# A minibinder on the strand edge of a Vibrio DUF4160 protein

The surface this binder covers, on a DUF4160 domain-containing protein from Vibrio, is built mostly from β-strands, with a loop and a little helix alongside. One strand offers its backbone for hydrogen bonding, and around it aromatic and aliphatic side chains mix with lysines and aspartates.

Target sequence: MIAVQRDYTLQDAKHFHAHIEVKVCGTIEVDISETDDHFTADLDHVEFKQMGDKTKVIVITEEDHKKWQLILDRRDAAQLHNDVDNAVEEFEILMNDLS

Starting minibinder, 81 residues: QEFEIFFEERGIKILRERVEEYENYITLFFELELTDEEEEELERLLDEEAENYEVAFWSIYPYEDEGGRKVYRLRIVLRKQ

Predicted complex (target, then binder):
């Protein structure tokens, strides 16, 4: 598969579940099951900001310039950040191989 | 409650407001006239509420209404106590 899939709980661990796909083609896809929210953005429009023992993940969707802000615990955010960095690196490697 | 008080204290005009309540969460919708400074202050308030475990996530987007006014549509998802 050309994507990494993760399942996180947003700040409220009992009630909000986010399924996140980090795709090598340079996009992130988020599905929040409780609210039926779904959005997609470019990986270069994802930002991580530490806030105590939590991390704010900011995603700006390209089509409507909508800013989404999700809160993940530090461990989950670090994993997601690593997935995003790896996907960006894999894209760069792929582009170099094609040249 | 806290968001409406925040808006009133700053003279922020609420153009539209809606509350949707579900079994385990509440969604607030606001249509607001905001300056850039007011938008930044609002985001700081949202961060504070997230640290207190009240806000699960939020989204905001700007658009221009029929009169050329810059309007923000804000959606806040709150956990229920």
């Amino acid at each position: 598969m050309i994507a990494v899939q993760r399942d996180y709980t947003l700040q409220d661990a009992k009630h909000f579940h986010a399924h996140i796909e980090v795709k090598v083609c340079g996009t992130i896809e988020v599905d929040i099951s409780e609210t039926d929210d779904h959005f997609t953005a470019d990986l270069d429009h994802v930002e991580f900001k530490q806030m105590g023992d939590k991390t704010k993940v900011i995603v700006i969707t390209e089509e409507d310039h909508k800013k989404w802000q999700l809160i993940l615990d530090r461990r989950d955010a670090a994993q997601l950040h690593n997935d995003v960095d790896n996907a960006v690196e894999e894209f760069e490697i792929l582009m170099n191989d094609l040249s | 409650q806290e968001f409406e008080i925040f808006f009133e204290e700053r003279g922020i005009k609420i153009l539209r407001e809606r509350v949707e309540e579900y079994e385990n969460y509440i969604t607030l919708f606001f249509e607001l006239e905001l300056t850039d400074e007011e938008e930044e202050e609002l985001e700081r308030l949202l961060d504070e509420e997230a640290e207190n475990y009240e806000v699960a996530f939020w989204s905001i987007y700007p658009y221009e209404d029929e009169g050329g006014r810059k309007v923000y549509r804000l959606r806040i998802v709150l956990r229920k106590q």

Every structure and outcome here is computed, not measured.

In the starting model, the binder's third strand pairs with the target: the backbones of binder W58 and I60 hydrogen-bond to target Q69 and K67, respectively. Binder F57 rests on a largely hydrophobic patch, while the second helix and fourth strand supply salt bridges. Each mutant is made from, and compared with, the running best, which begins as this design.

## 1. D47S+A50K+I60V

Where D47S+A50K+I60V is made, the binder's predicted affinity slips, so the starting design stays. On the second helix, D47 originally forms a salt bridge with target K56 and A50 touches target I71, while I60 belongs to the strand pairing. The mutant cannot be placed reliably. Removing an acid and adding a lysine near a lysine-rich surface may hurt, but the swaps cannot be judged separately.

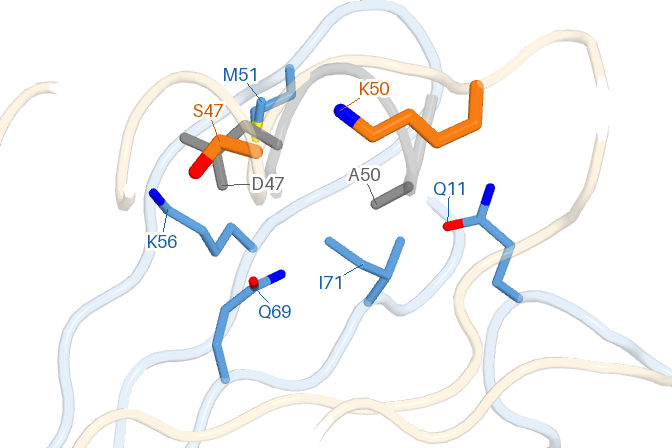
D47S and A50K laid onto the earlier pose, with old side chains gray, new ones orange, and target Q11, M51, K56 and I71 blue. In every panel, a dashed line is a polar contact in that particular model; the text counts only contacts that most of the models share.

## 2. R79I

Introducing R79I increases the binder's predicted affinity, and this mutant becomes the running best. The arginine, on the fourth strand, only grazes target F16, whereas isoleucine settles against D12, K14 and F16 of the target loop. A compact hydrophobic group probably suits the phenyl ring and avoids placing positive charge near the lysine. Other contacts shift too: binder Y53 gains a backbone hydrogen bond with target A13, while binder F57 and V77 leave target F16.

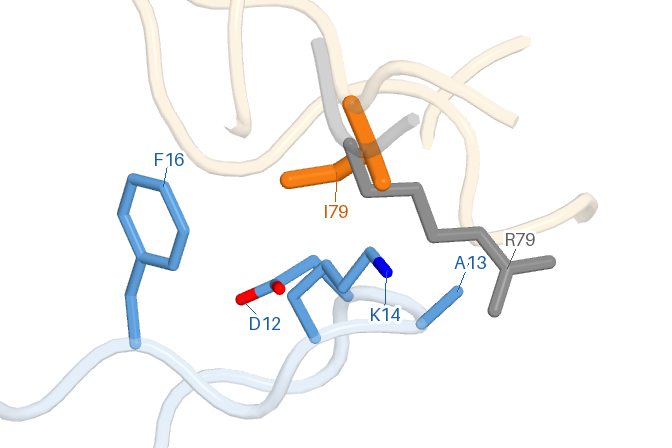
R79I beside target D12, A13, K14 and F16.

## 3. Y53G

As for Y53G, the binder ends up binding better in the prediction, and the swap is carried forward. The loop tyrosine lies against target Q11, D12, A13 and K54. Glycine gives up that packing but keeps the backbone hydrogen bond to A13. The backbone thus seems to be what matters, and glycine's flexibility may let it bond with less strain.

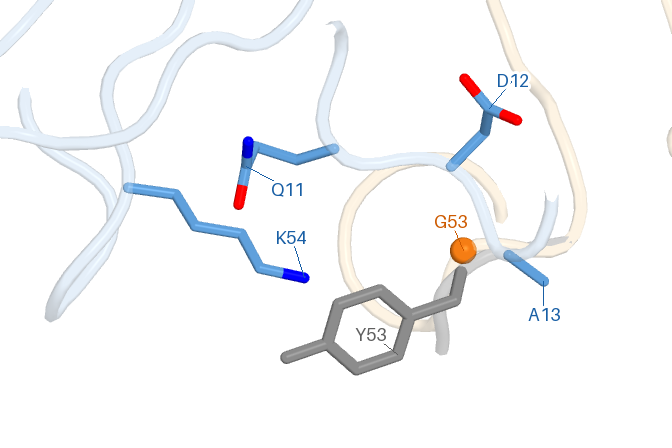
Y53G with target Q11, D12, A13 and K54.

## 4. V55Y

Modelled engagement of the target by the V55Y mutant wanes, so valine stays. Either side chain at this loop position only brushes target D12. Elsewhere, binder A50 and W58 lose packing against target I71 and K67, while binder E43 and D47 gain contacts. The local contacts do not explain the decline.

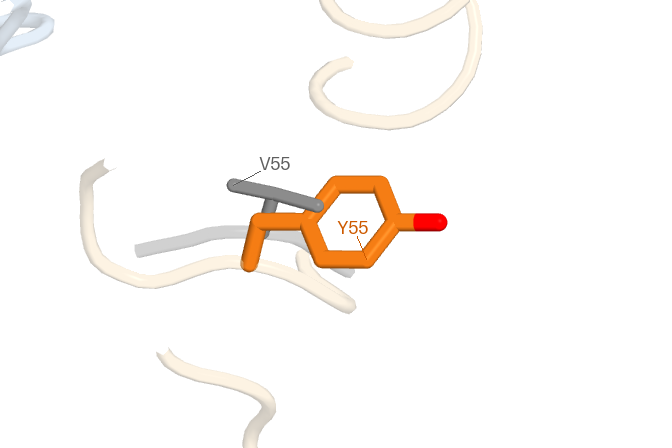
V55Y, with no target residue near enough to be drawn.

## 5. F57L

F57L renders the binder no more or less sticky in the model, and is not adopted. Phenylalanine reaches from the third strand to target I32, T35, D37, W68 and L70, of which leucine retains I32 and W68. A smaller hydrophobic group apparently covers enough of this patch.

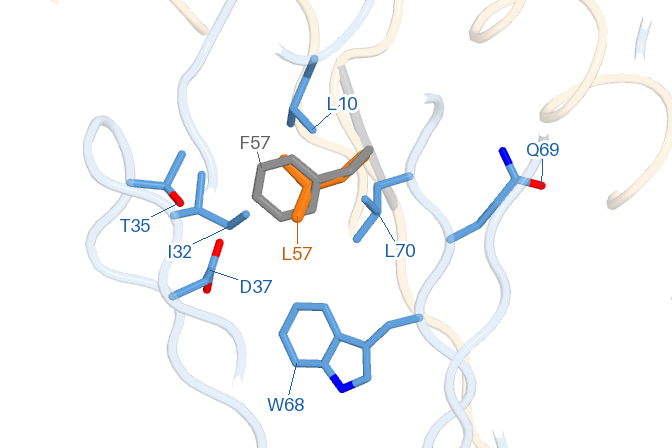
F57L among target I32, T35, D37, W68 and L70.

## 6. W58Y+V77I+I79Y

Here W58Y+V77I+I79Y is examined. Predicted binding is greatly diminished, and the mutant is dropped. In the running best, W58 holds target Q69 through both backbone and side chain, V77 touches target T35, and I79 fits against the target loop. No dependable pose emerges after the swaps. Tyrosine may be too bulky at 79 or a poor substitute at 58, but neither idea is tested alone.

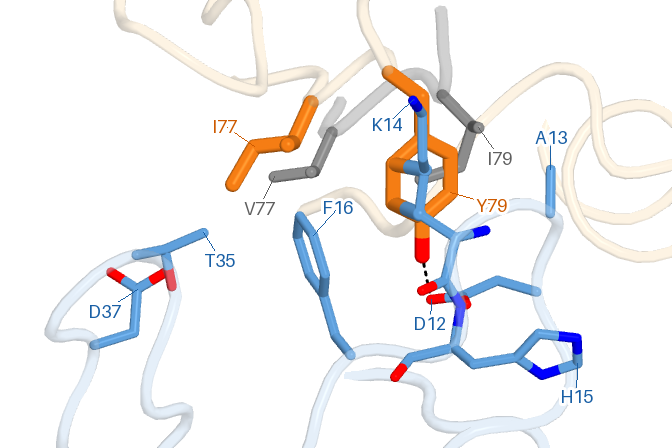
I79Y and V77I near target D12, K14, F16 and T35.

## 7. E43N+R75F+V77M

Where E43N+R75F+V77M is made, computed affinity falls steeply, and the running best stands. The swaps remove the charges behind the salt bridges from binder E43 to target K67 and from binder R75 to target D37, and lengthen the side chain beside target T35. Lost charge pairing is a plausible cause, though there is no trustworthy pose to check it against.

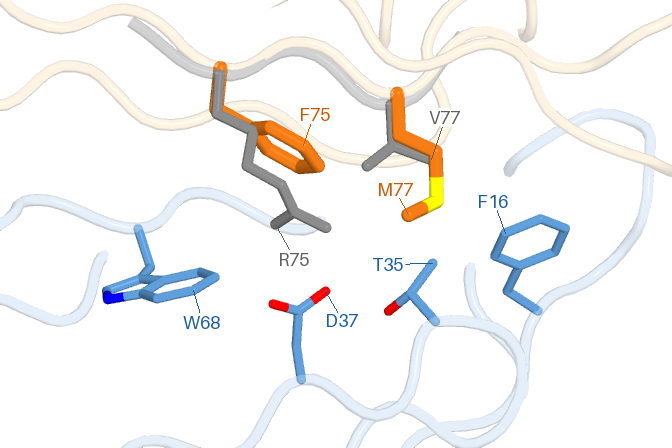
R75F and V77M laid onto the earlier pose, with target F16, T35, D37 and W68.

## 8. Y61I

Introducing Y61I leaves predicted affinity essentially unchanged, so the running best keeps tyrosine. Both residues lie against target D64 and K66 from the far end of the binder's paired strand, which suggests that this contact needs neither a ring nor a hydroxyl.

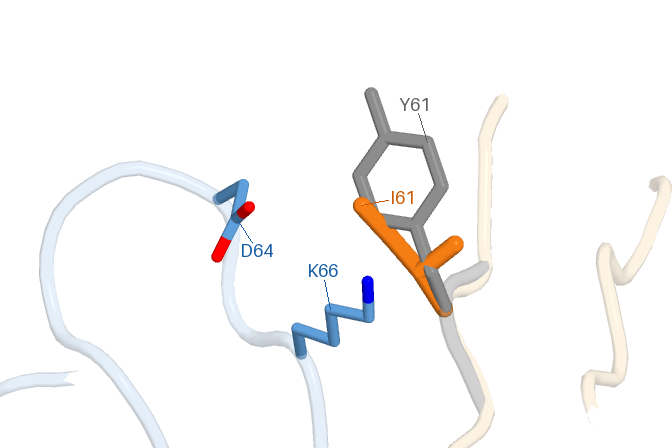
Y61I beside target D64 and K66.

## 9. Y25H+F57E+V77L

As for Y25H+F57E+V77L, the binder is expected to bind far worse, and nothing is kept. Y25, on the second strand, normally contacts target F16 and T35 and hydrogen-bonds to the backbone of target E34; binder V77 also touches T35. The mutant's placement is uncertain. Glutamate at 57 is a natural suspect, since burying a charge against target I32, W68 and L70 should be costly, but the other swaps may contribute.

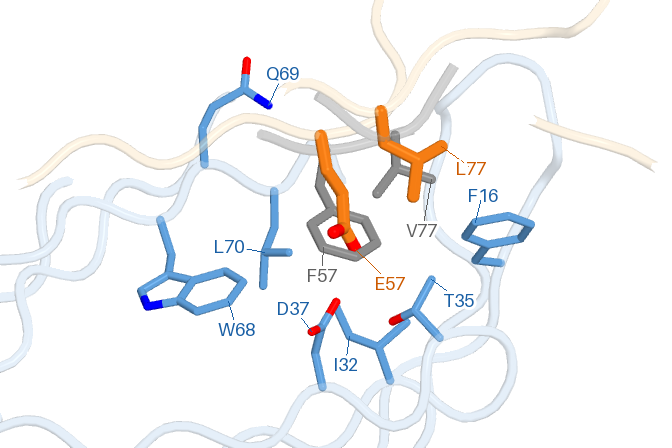
F57E and V77L with target F16, I32, T35, D37, W68 and L70.

## 10. E43D+F57I+V77T

Predicted engagement by the E43D+F57I+V77T mutant persists at about the same level, and the running best is unchanged. Binder D43 pairs with target K56 in place of K67, and binder T77 only skims the surface. Isoleucine at 57 contacts target I32, F39, W68 and L70. As with leucine, the patch seems to accept an aliphatic side chain.

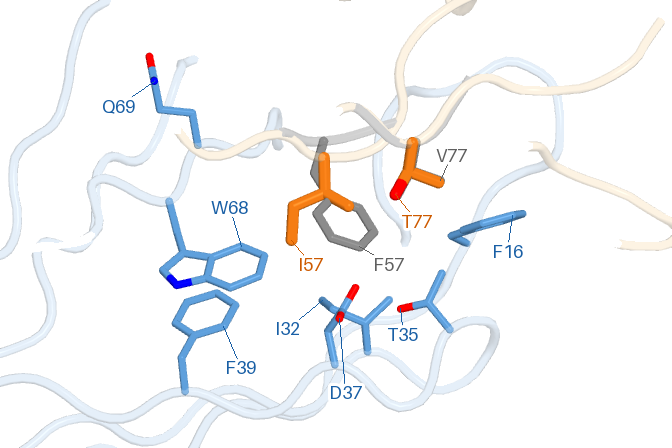
F57I and V77T with target F16, I32, T35, F39 and W68.

## 11. F57W+I60E+R75M

F57W+I60E+R75M renders the binder less sticky in the prediction, and is set aside. Tryptophan reaches the same target residues as phenylalanine, and E60 keeps the backbone bond to target K67. M75 trades the salt bridge with target D37 for packing on target W68, while binder E43 switches from target K67 to K56. The lost bridge to D37 may matter, as may the extra bulk at 57.

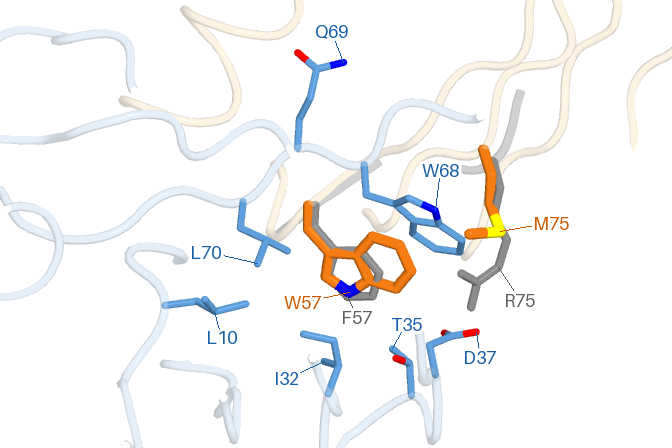
F57W and R75M with target I32, T35, D37, W68 and L70.

## 12. F57E+W58Y+S59I

Here F57E+W58Y+S59I is examined. Computed binding is sharply diminished, and the swaps are discarded. They rewrite the middle of the paired strand, where F57 covers the hydrophobic patch, W58 bonds to target Q69, and S59 sits against target K66 and W68. The new contacts cannot be assigned with confidence. F57E and W58Y each recur from an earlier large loss, which casts suspicion on both without isolating either.

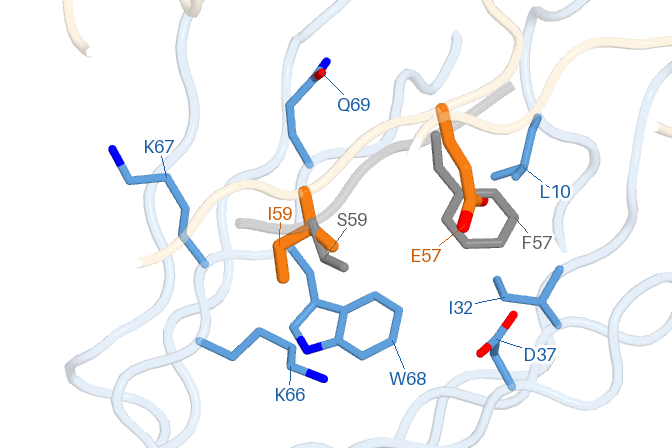
F57E and S59I laid onto the earlier pose, with target I32, D37, K66, K67, W68 and Q69.

## 13. E43A+D47Q+Y61R

Where E43A+D47Q+Y61R is made, predicted affinity plunges, leaving the running best in place. The second helix loses the acids that pair with target K67 and K56, and an arginine replaces the tyrosine beside target D64 and K66. The model finds no convincing pose. Making this face more positive probably suits the target's lysines poorly.

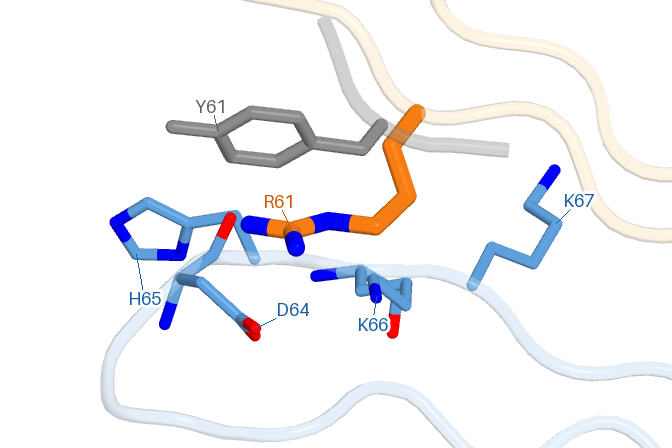
Y61R laid onto the earlier pose, beside target D64, H65, K66 and K67.

## 14. E51D

Introducing E51D leaves modelled affinity about where it was, and the swap is not taken up. The shorter acid on the second helix loses contact with target M51 and adds a salt bridge to target K54, keeping its backbone hydrogen bond there. Binder W58 meanwhile loses packing on target K67 and a hydrogen bond to target Q69, so gains and losses may cancel.

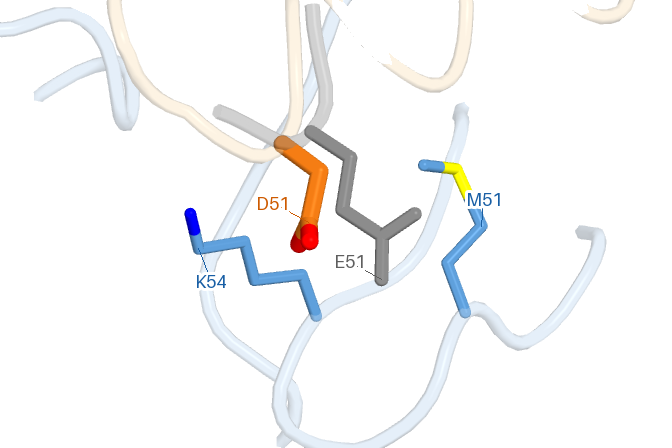
E51D with target M51 and K54.

## 15. A50L+E51D+I60Y

As for A50L+E51D+I60Y, the binder is predicted to bind better, and all three swaps enter the running best. Leucine keeps alanine's contact with target I71 and extends to target K56. D51 again bridges to target K54, despite lying near the like charge of target D53, and Y60 meets target K67 much as isoleucine does. Binder D47 also gains a salt bridge to target K49, and binder N24 a hydrogen bond to target K14. Since E51D alone is neutral, fuller packing at 50 is an attractive explanation, though only the combination is tested.

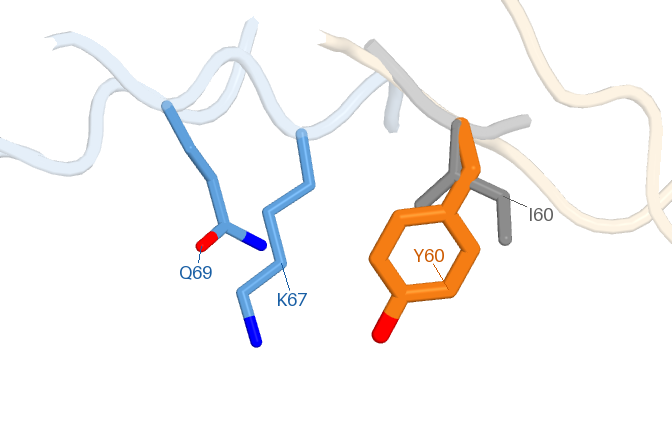
I60Y beside target K67 and Q69.

## 16. Y61R

Computed engagement by the Y61R mutant holds roughly steady, and the swap is not retained. Tyrosine touches target K66, whereas arginine touches target D64 without forming a salt bridge. This tolerance hints that mutant 13 suffers mainly from its lost acids, although the surrounding sequence now differs.

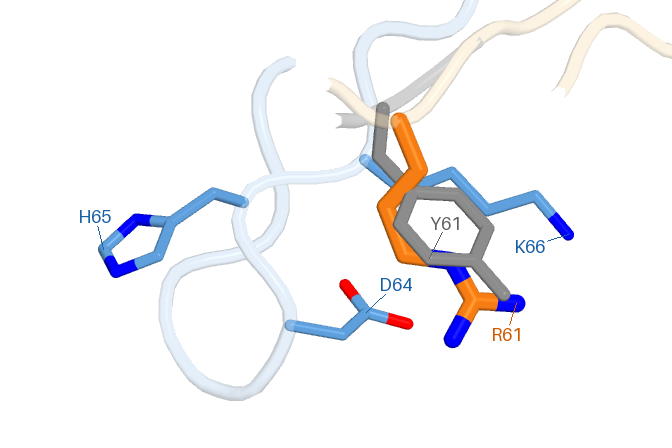
Y61R with target D64, H65 and K66.

## 17. N24L+Y60S+Y61I

N24L+Y60S+Y61I renders the binder stickier in the model, and becomes the running best. In a binder loop, L24 exchanges asparagine's hydrogen bond to target K14 for packing against target F16. S60 loses packing on target K67 but keeps the backbone bond, and I61 still touches target K66. Y61I alone is neutral in mutant 8, so added hydrophobic cover on F16 is a reasonable guess, although serine may also help.

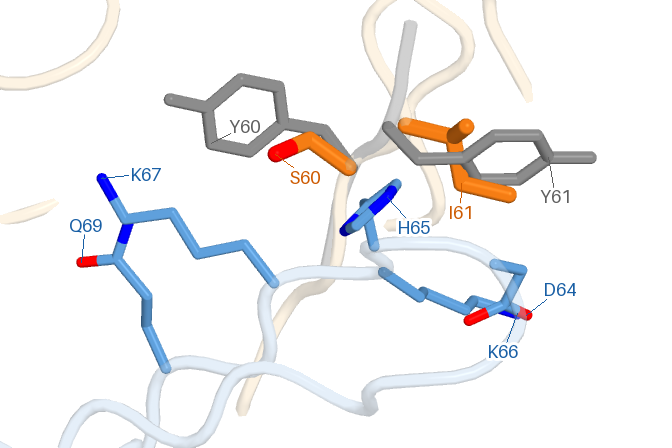
Y60S and Y61I with target D64, K66, K67 and Q69.

## The final design

Mutant 17 is the overall best, with far better predicted binding than the start. It carries N24L+A50L+E51D+Y53G+I60S+Y61I+R79I.

Final sequence: QEFEIFFEERGIKILRERVEEYELYITLFFELELTDEEEEELERLLDEELDNGEVAFWSSIPYEDEGGRKVYRLRIVLIKQ

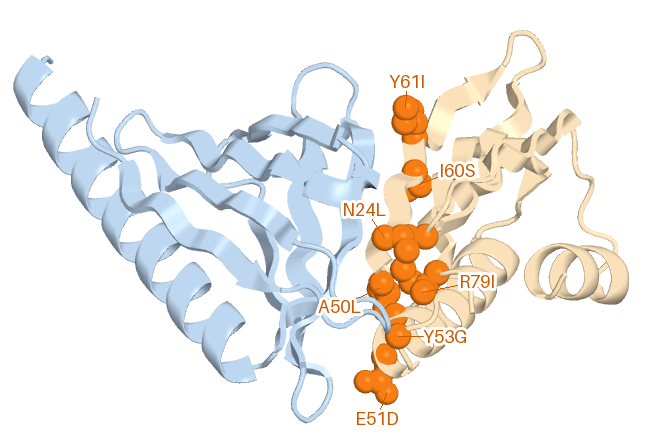
The whole final complex, with the target pale blue, the binder pale orange, and side chains that differ from the start as orange spheres.

## What this target wants

The predictions favor a binder strand whose positions 58 and 60 pair with the backbone of target Q69 and K67. Tryptophan at 58 and serine at 59 are present in every confidently placed design, while 60 and 61 accept varied side chains. Position 57 suits a hydrophobic residue against target I32 and W68, whether phenylalanine, leucine or isoleucine.

At the target loop, the models favor hydrophobic cover for F16 from binder I79, Y25 and probably L24, with glycine at 53 bonding to the backbone of target A13. The best design also matches charges, pairing binder D47 and D51 with target K49, K56 and K54, and binder R75 with target D37, while binder L50 lies against target I71.

The predictions argue against tyrosine at binder position 55 and prefer isoleucine to arginine at 79. They also disfavor glutamate at 57, tyrosine at 58, neutralizing the acids at 43 and 47, and removing R75, though these last warnings all rest on combined swaps.